The target is peptide deformylase from Kyanoviridae.

Target sequence: MDLALKIVGETCLTEPSIVIDEITDDIINLSNKMKEKMVQWDGIGLAAPQVGHNIRLIVIRFSSGKIQEMINPRISWTSEVRKKSQEGCLSIPGETIWVERPSKVRVKFQTAEGEFRYWCLHKMDARVFLHEYDHLEGILMTDRL

Starting minibinder sequence: QPDTIEINDKNENFSEEDKAILRMLIRMREDIEARDPKSAAGKELLRLVDELFDEFADFLFDKYE

All structures and binding outcomes here are in silico predictions, not measurements.

## Variant 1: I5L and R29E

The binder's Ile5 pairs its strand backbone with target Cys120, while Arg29, in the binder's first helix, rests against target Phe116. The variant ranks lower, so the starting design remains the parent sequence. It cannot be placed reliably on the target, and neither mutation can be singled out.

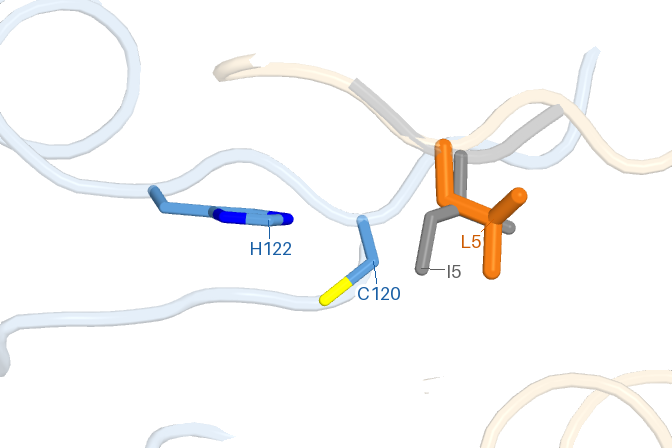
I5L near target Cys120 and His122, with the old side chain gray, the new one orange and target residues blue. Dashes in these pictures mark polar contacts in a single prediction; the text goes by what most predictions agree on, which may be fewer bonds.

## Variant 2: T4I and D58E

Thr4, on the binder's strand, touches target Trp119 and Leu121, and Asp58, in its second helix, forms a salt bridge with target Arg106. The pair outperforms the parent sequence in silico and is carried forward. Ile4 now also reaches target Phe62, while Glu58 keeps the bridge and adds a hydrogen bond to target Ser76. Binder Glu6 also gains one to target Trp119. Fuller coverage of a hydrophobic patch and a longer acid could both contribute.

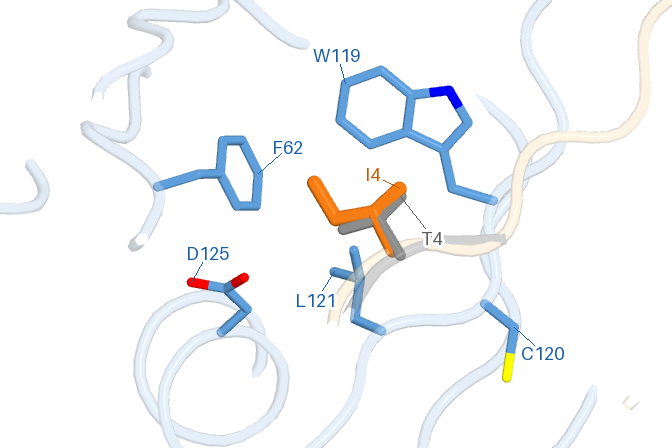
T4I among target Phe62, Trp119 and Leu121.

## Variant 3: I7L and D54G

Binder Ile7 meets target Tyr118 through both backbone and side chain. Asp54, in the binder's second helix, hydrogen-bonds to that tyrosine and pairs with target Lys108. This variant ranks far lower. Leu7 preserves its contacts, but Gly54 only grazes the ring, and binder Glu6 loses its polar links to target Arg117 and Trp119. Losing the acid is a plausible cost, and glycine may also loosen the helix.

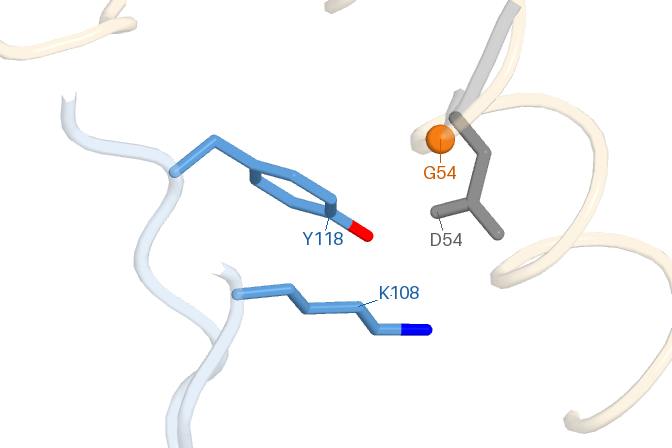
D54G beside target Lys108 and Tyr118.

## Variant 4: F61W

From the second helix, binder Phe61 nestles against target Arg106, Tyr118, Trp119 and Cys120. Tryptophan underperforms in silico. It touches the same residues, but binder Pro2 loses a backbone hydrogen bond to target His122, so the larger ring may shift how the binder sits.

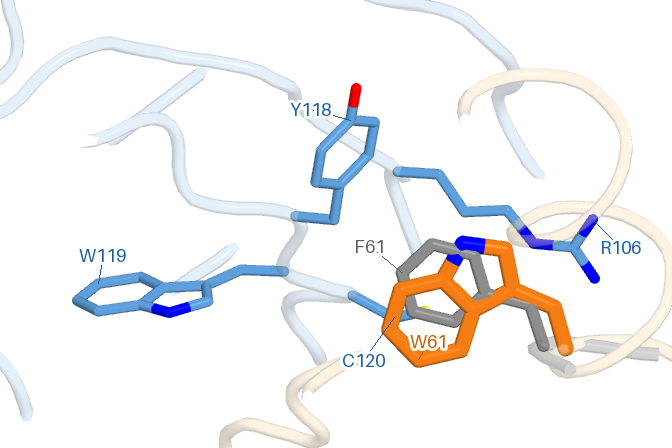
F61W against target Arg106, Tyr118, Trp119 and Cys120.

## Variant 5: D3Y

Asp3, in the binder's N-terminal loop, hydrogen-bonds to target Ser63 and the His122 backbone, close to the like charge of target Asp125. The mutation ranks much lower. Tyr3 turns up at target Lys108 and Phe116 instead, suggesting that the ring does not fit the original site and the binder is displaced.

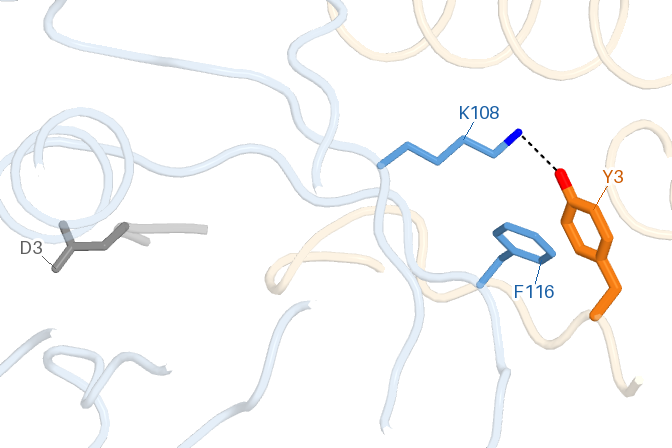
D3Y with target Lys108 and Phe116, the old binder superimposed on the new pose.

## Variant 6: E6V and D54L

Binder Glu6 forms a salt bridge with target Arg117 and hydrogen-bonds to Trp119; binder Asp54 engages target Lys108 and Tyr118. Together the mutations underperform badly in silico. Val6 and Leu54 still touch their aromatic neighbours, but the polar bonds vanish and binder Phe61 leaves target Tyr118. Hydrophobic contact seems a poor substitute for charge pairing here.

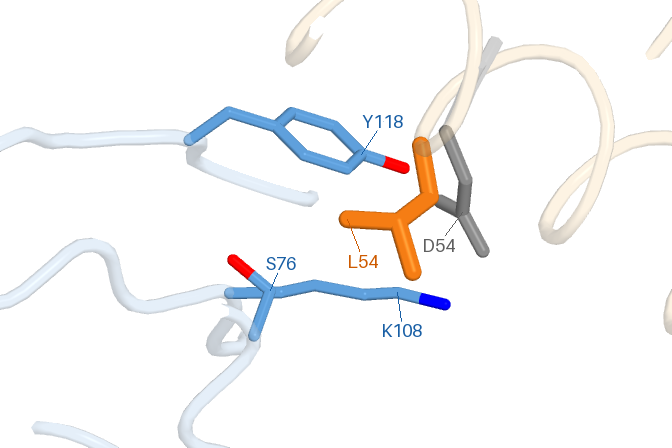
D54L near target Ser76, Lys108 and Tyr118.

## Variant 7: A57I

Ala57, in the binder's second helix, sets its methyl group against target Tyr118. With isoleucine, the design ranks lower. Ile57 still meets the tyrosine, but binder Ile7 loses its packing there and binder Asp54 its hydrogen bond. The extra bulk probably crowds them out.

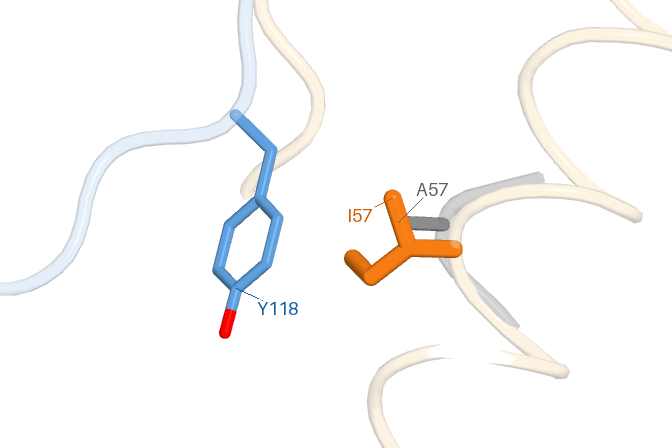
A57I against target Tyr118.

## Variant 8: F61N and E65K

Binder Phe61 covers the patch around target Tyr118 and Cys120. The binder's terminal Glu65 pairs with target Arg106 and contacts Cys120 and His122. The result ranks far below the parent sequence, and no dependable binding mode emerges. Removing the ring and bringing a positive charge to a basic surface could each be responsible.

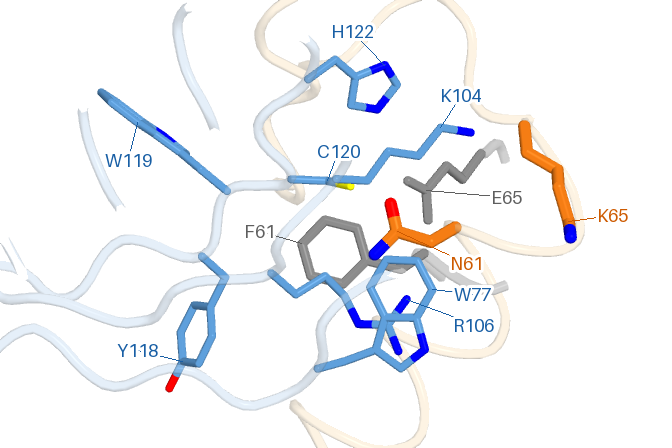
F61N and E65K with target Lys104, Arg106, Tyr118, Cys120 and His122.

## Variant 9: I5W and D54V

Besides its backbone pairing, binder Ile5 leans on target His122, while binder Asp54 bonds to target Lys108 and Tyr118. In silico, this combination underperforms by a wide margin. Trp5 retains only the backbone bond, Val54 only nonpolar contact with the tyrosine, and binder Phe61 slips off that ring. Loss of the acid is again a suspect, though tryptophan's bulk may matter too.

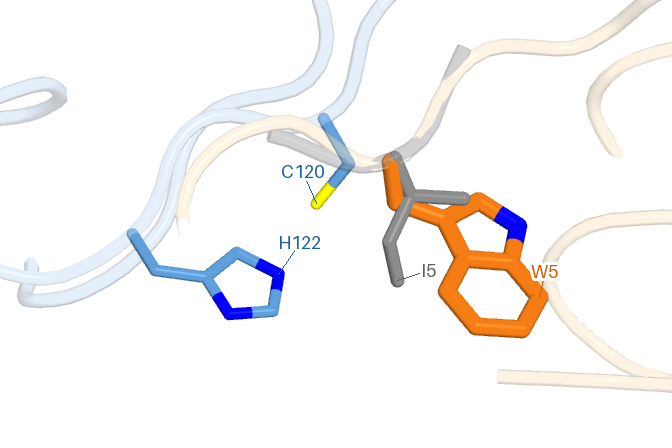
I5W beside target Cys120 and His122.

## Variant 10: E6F and F61D

Binder Glu6 engages target Arg117 and Trp119, and binder Phe61 lies against the same target strand. The variant ranks far lower. Its placement is too uncertain to read contacts from, but an aspartate would probably be costly to bury where the phenyl ring sat.

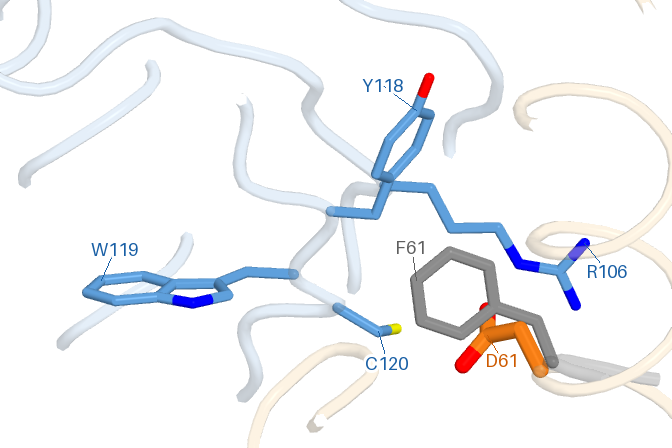
F61D overlaid on the parent's pose, with target Arg106, Tyr118, Trp119 and Cys120.

## Variant 11: D3S

Binder Asp3 bonds to target Ser63 and His122 despite the nearby Asp125. Serine ranks about level with it, and the parent sequence stays unchanged. Ser3 keeps both bonds and adds one to target Asp125. A small polar residue appears sufficient, though the contacts do not explain why relieving the repulsion brings no gain.

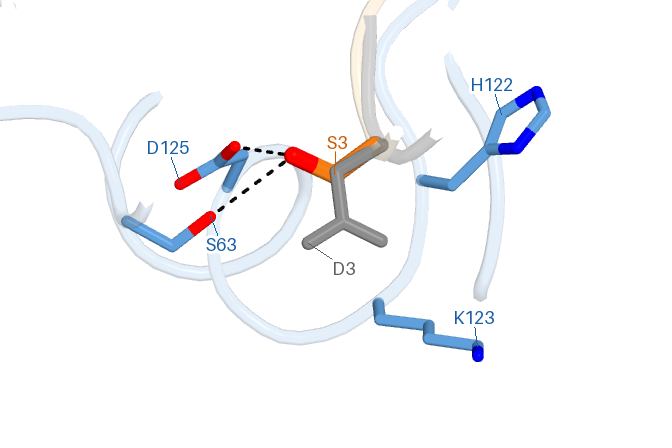
D3S among target Ser63, His122 and Asp125.

## Variant 12: E6V and A57V

Binder Glu6 bonds to target Arg117 and Trp119, and binder Ala57 abuts target Tyr118. The two valines underperform heavily in silico. Both retain their aromatic contacts, but the salt bridge and hydrogen bond at position 6 disappear. That loss may be compounded by a β-branched residue in the helix.

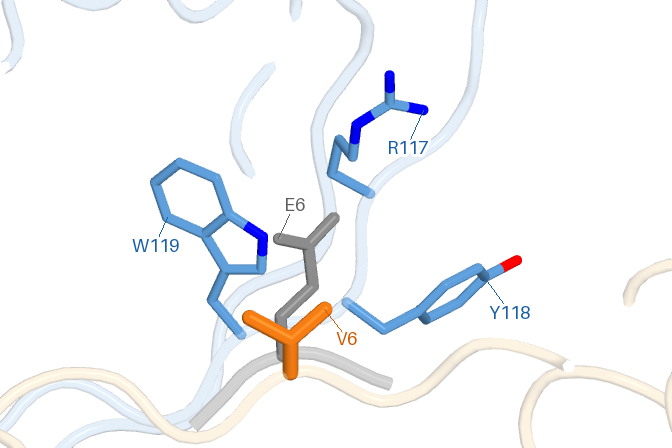
E6V near target Arg117, Tyr118 and Trp119.

## Variant 13: D54E and F61E

Binder Asp54 and Phe61 both touch target Tyr118, the former also pairing with target Lys108. This design ranks much lower and has no trustworthy docked structure. As in the other variants lacking an aromatic residue at position 61, the missing ring is a likely cause, so glutamate at 54 cannot be judged separately.

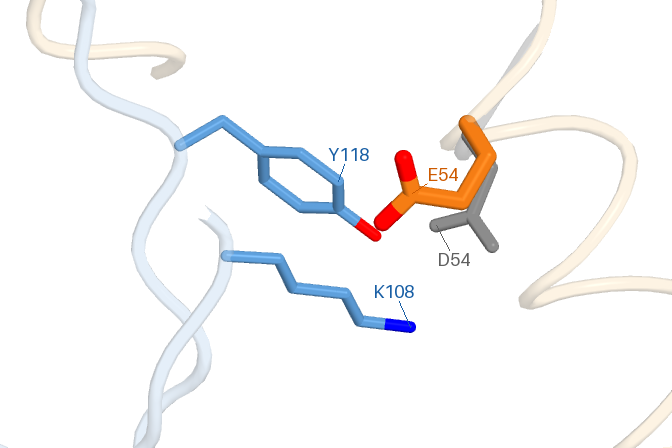
D54E overlaid on the parent's pose, with target Lys108 and Tyr118.

## Variant 14: I5L and F53M

Binder Ile5 contacts target Cys120 and His122, and Phe53, in the binder's second helix, borders target Tyr118. The variant ranks higher and becomes the parent sequence. Leu5 keeps the backbone bond but leaves the histidine, and Met53 still touches the tyrosine, so the contacts offer no clear explanation. Leucine's acceptability here hints that R29E was the liability in variant 1.

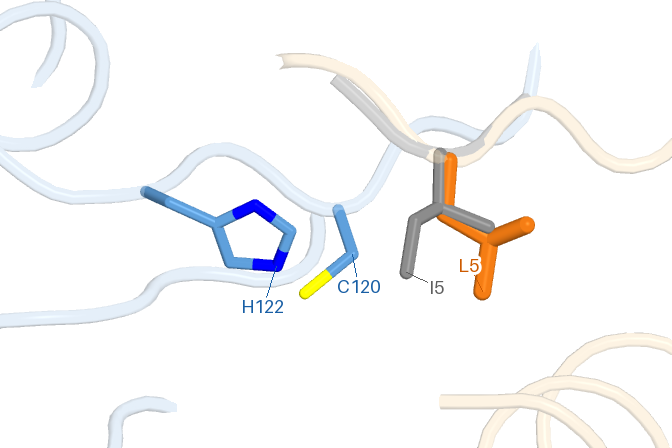
I5L alongside target Cys120 and His122.

## Variant 15: I7M and D62E

Just past the strand, binder Ile7 holds target Tyr118, while binder Asp62 pairs with target Arg106 from the second helix. These mutations underperform sharply in silico. Met7 and Glu62 make the same contacts as before, leaving the drop unexplained, though both side chains are more flexible and may cost more to order.

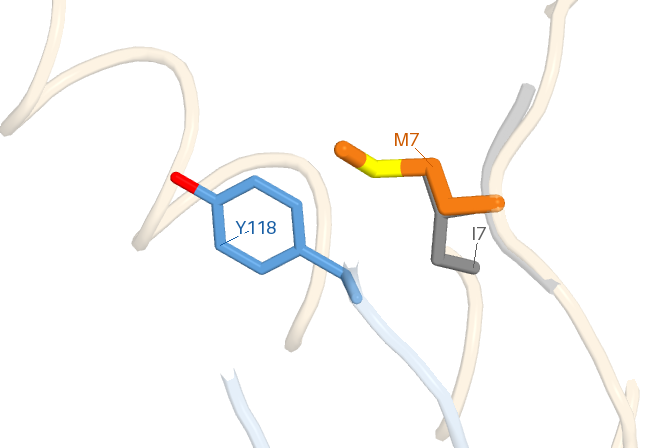
I7M against target Tyr118.

## Variant 16: E6M and R29V

Binder Glu6 pairs with target Arg117, and binder Arg29 lies against target Phe116. The parent sequence outperforms this variant in silico. Met6 touches target Trp119 without the salt bridge, and Val29 seems too short to reach the target consistently. A new bridge from binder Asp50 to target Lys108 apparently does not compensate.

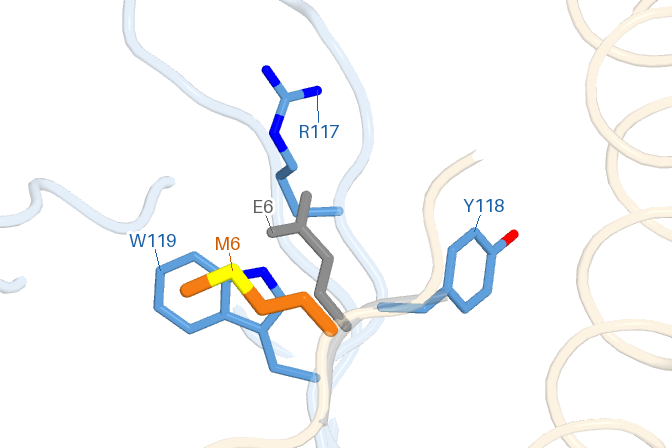
E6M near target Arg117, Tyr118 and Trp119.

## Variant 17: R29Y and E58D

Binder Arg29 contacts target Phe116, and binder Glu58 spans target Ser76 and Arg106. The variant ranks far lower. Tyr29 maintains the ring contact, and binder Asp50 again pairs with target Lys108. Asp58 keeps its salt bridge but loses the serine, which fits a preference for the longer acid, although the tyrosine may share the blame.

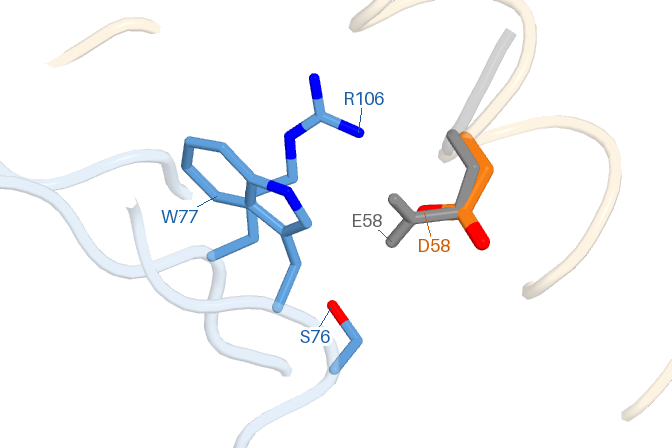
E58D with target Ser76, Trp77 and Arg106.

## Variant 18: E65D

At the binder's C-terminus, Glu65 pairs with target Arg106 and touches Cys120. Aspartate outperforms it in silico and is kept. Asp65 instead forms a salt bridge with target Lys104 and a hydrogen bond to His122. Since binder Glu58 and Asp62 already engage the arginine, the switch may distribute the charges better.

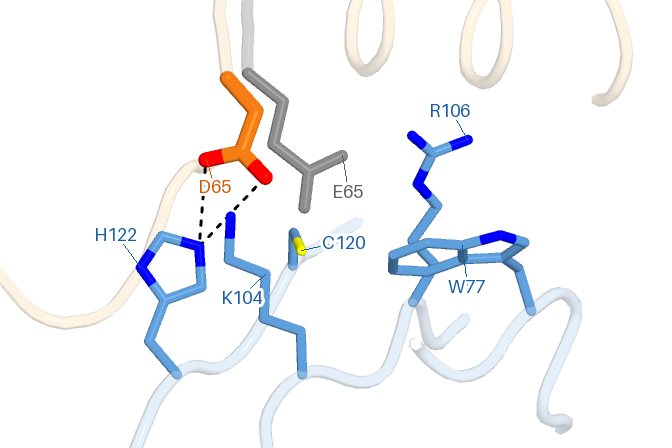
E65D among target Lys104, Arg106, Cys120 and His122.

## The final design

The best design carries T4I, I5L, F53M, D58E and E65D. It ranks far higher than the start, with a confidently predicted interface.

Final sequence: QPDILEINDKNENFSEEDKAILRMLIRMREDIEARDPKSAAGKELLRLVDELMDEFAEFLFDKYD

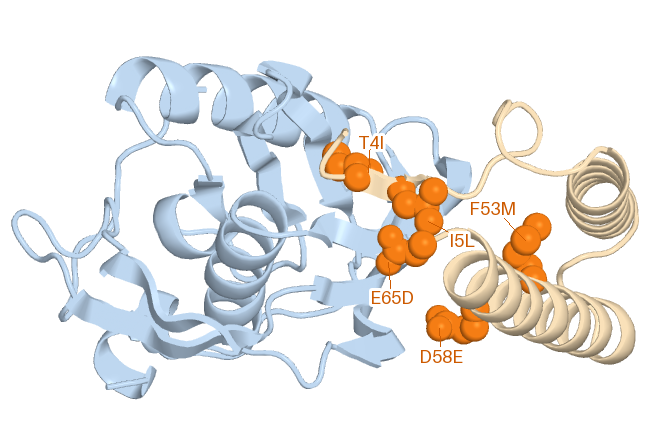
The final complex, with the target pale blue, the binder pale orange and side chains that differ from the start as orange spheres.

## What this target wants

The predictions favor a binder whose backbone at positions 3, 5 and 7 pairs with target His122, Cys120 and Tyr118. Along that segment they favor a small polar residue at 3, isoleucine at 4 for the hydrophobic patch, and glutamate at 6 for target Arg117. Target Tyr118 is best surrounded by binder Ile7, Asp54, a small Ala57 and Phe61. Binder Leu5 and Met53 are favored as a pair, with Arg29 retained against target Phe116.

Acids at binder positions 54, 58, 62 and 65 match the target's Arg74, Lys108, Arg106 and Lys104. Their length appears to matter, with aspartate preferred at 65 and, on evidence from paired mutations only, glutamate at 58. The predictions argue against bulk at 3 or 57, against enlarging or removing the ring at 61, and against combinations that strip the acid from 6 or 54.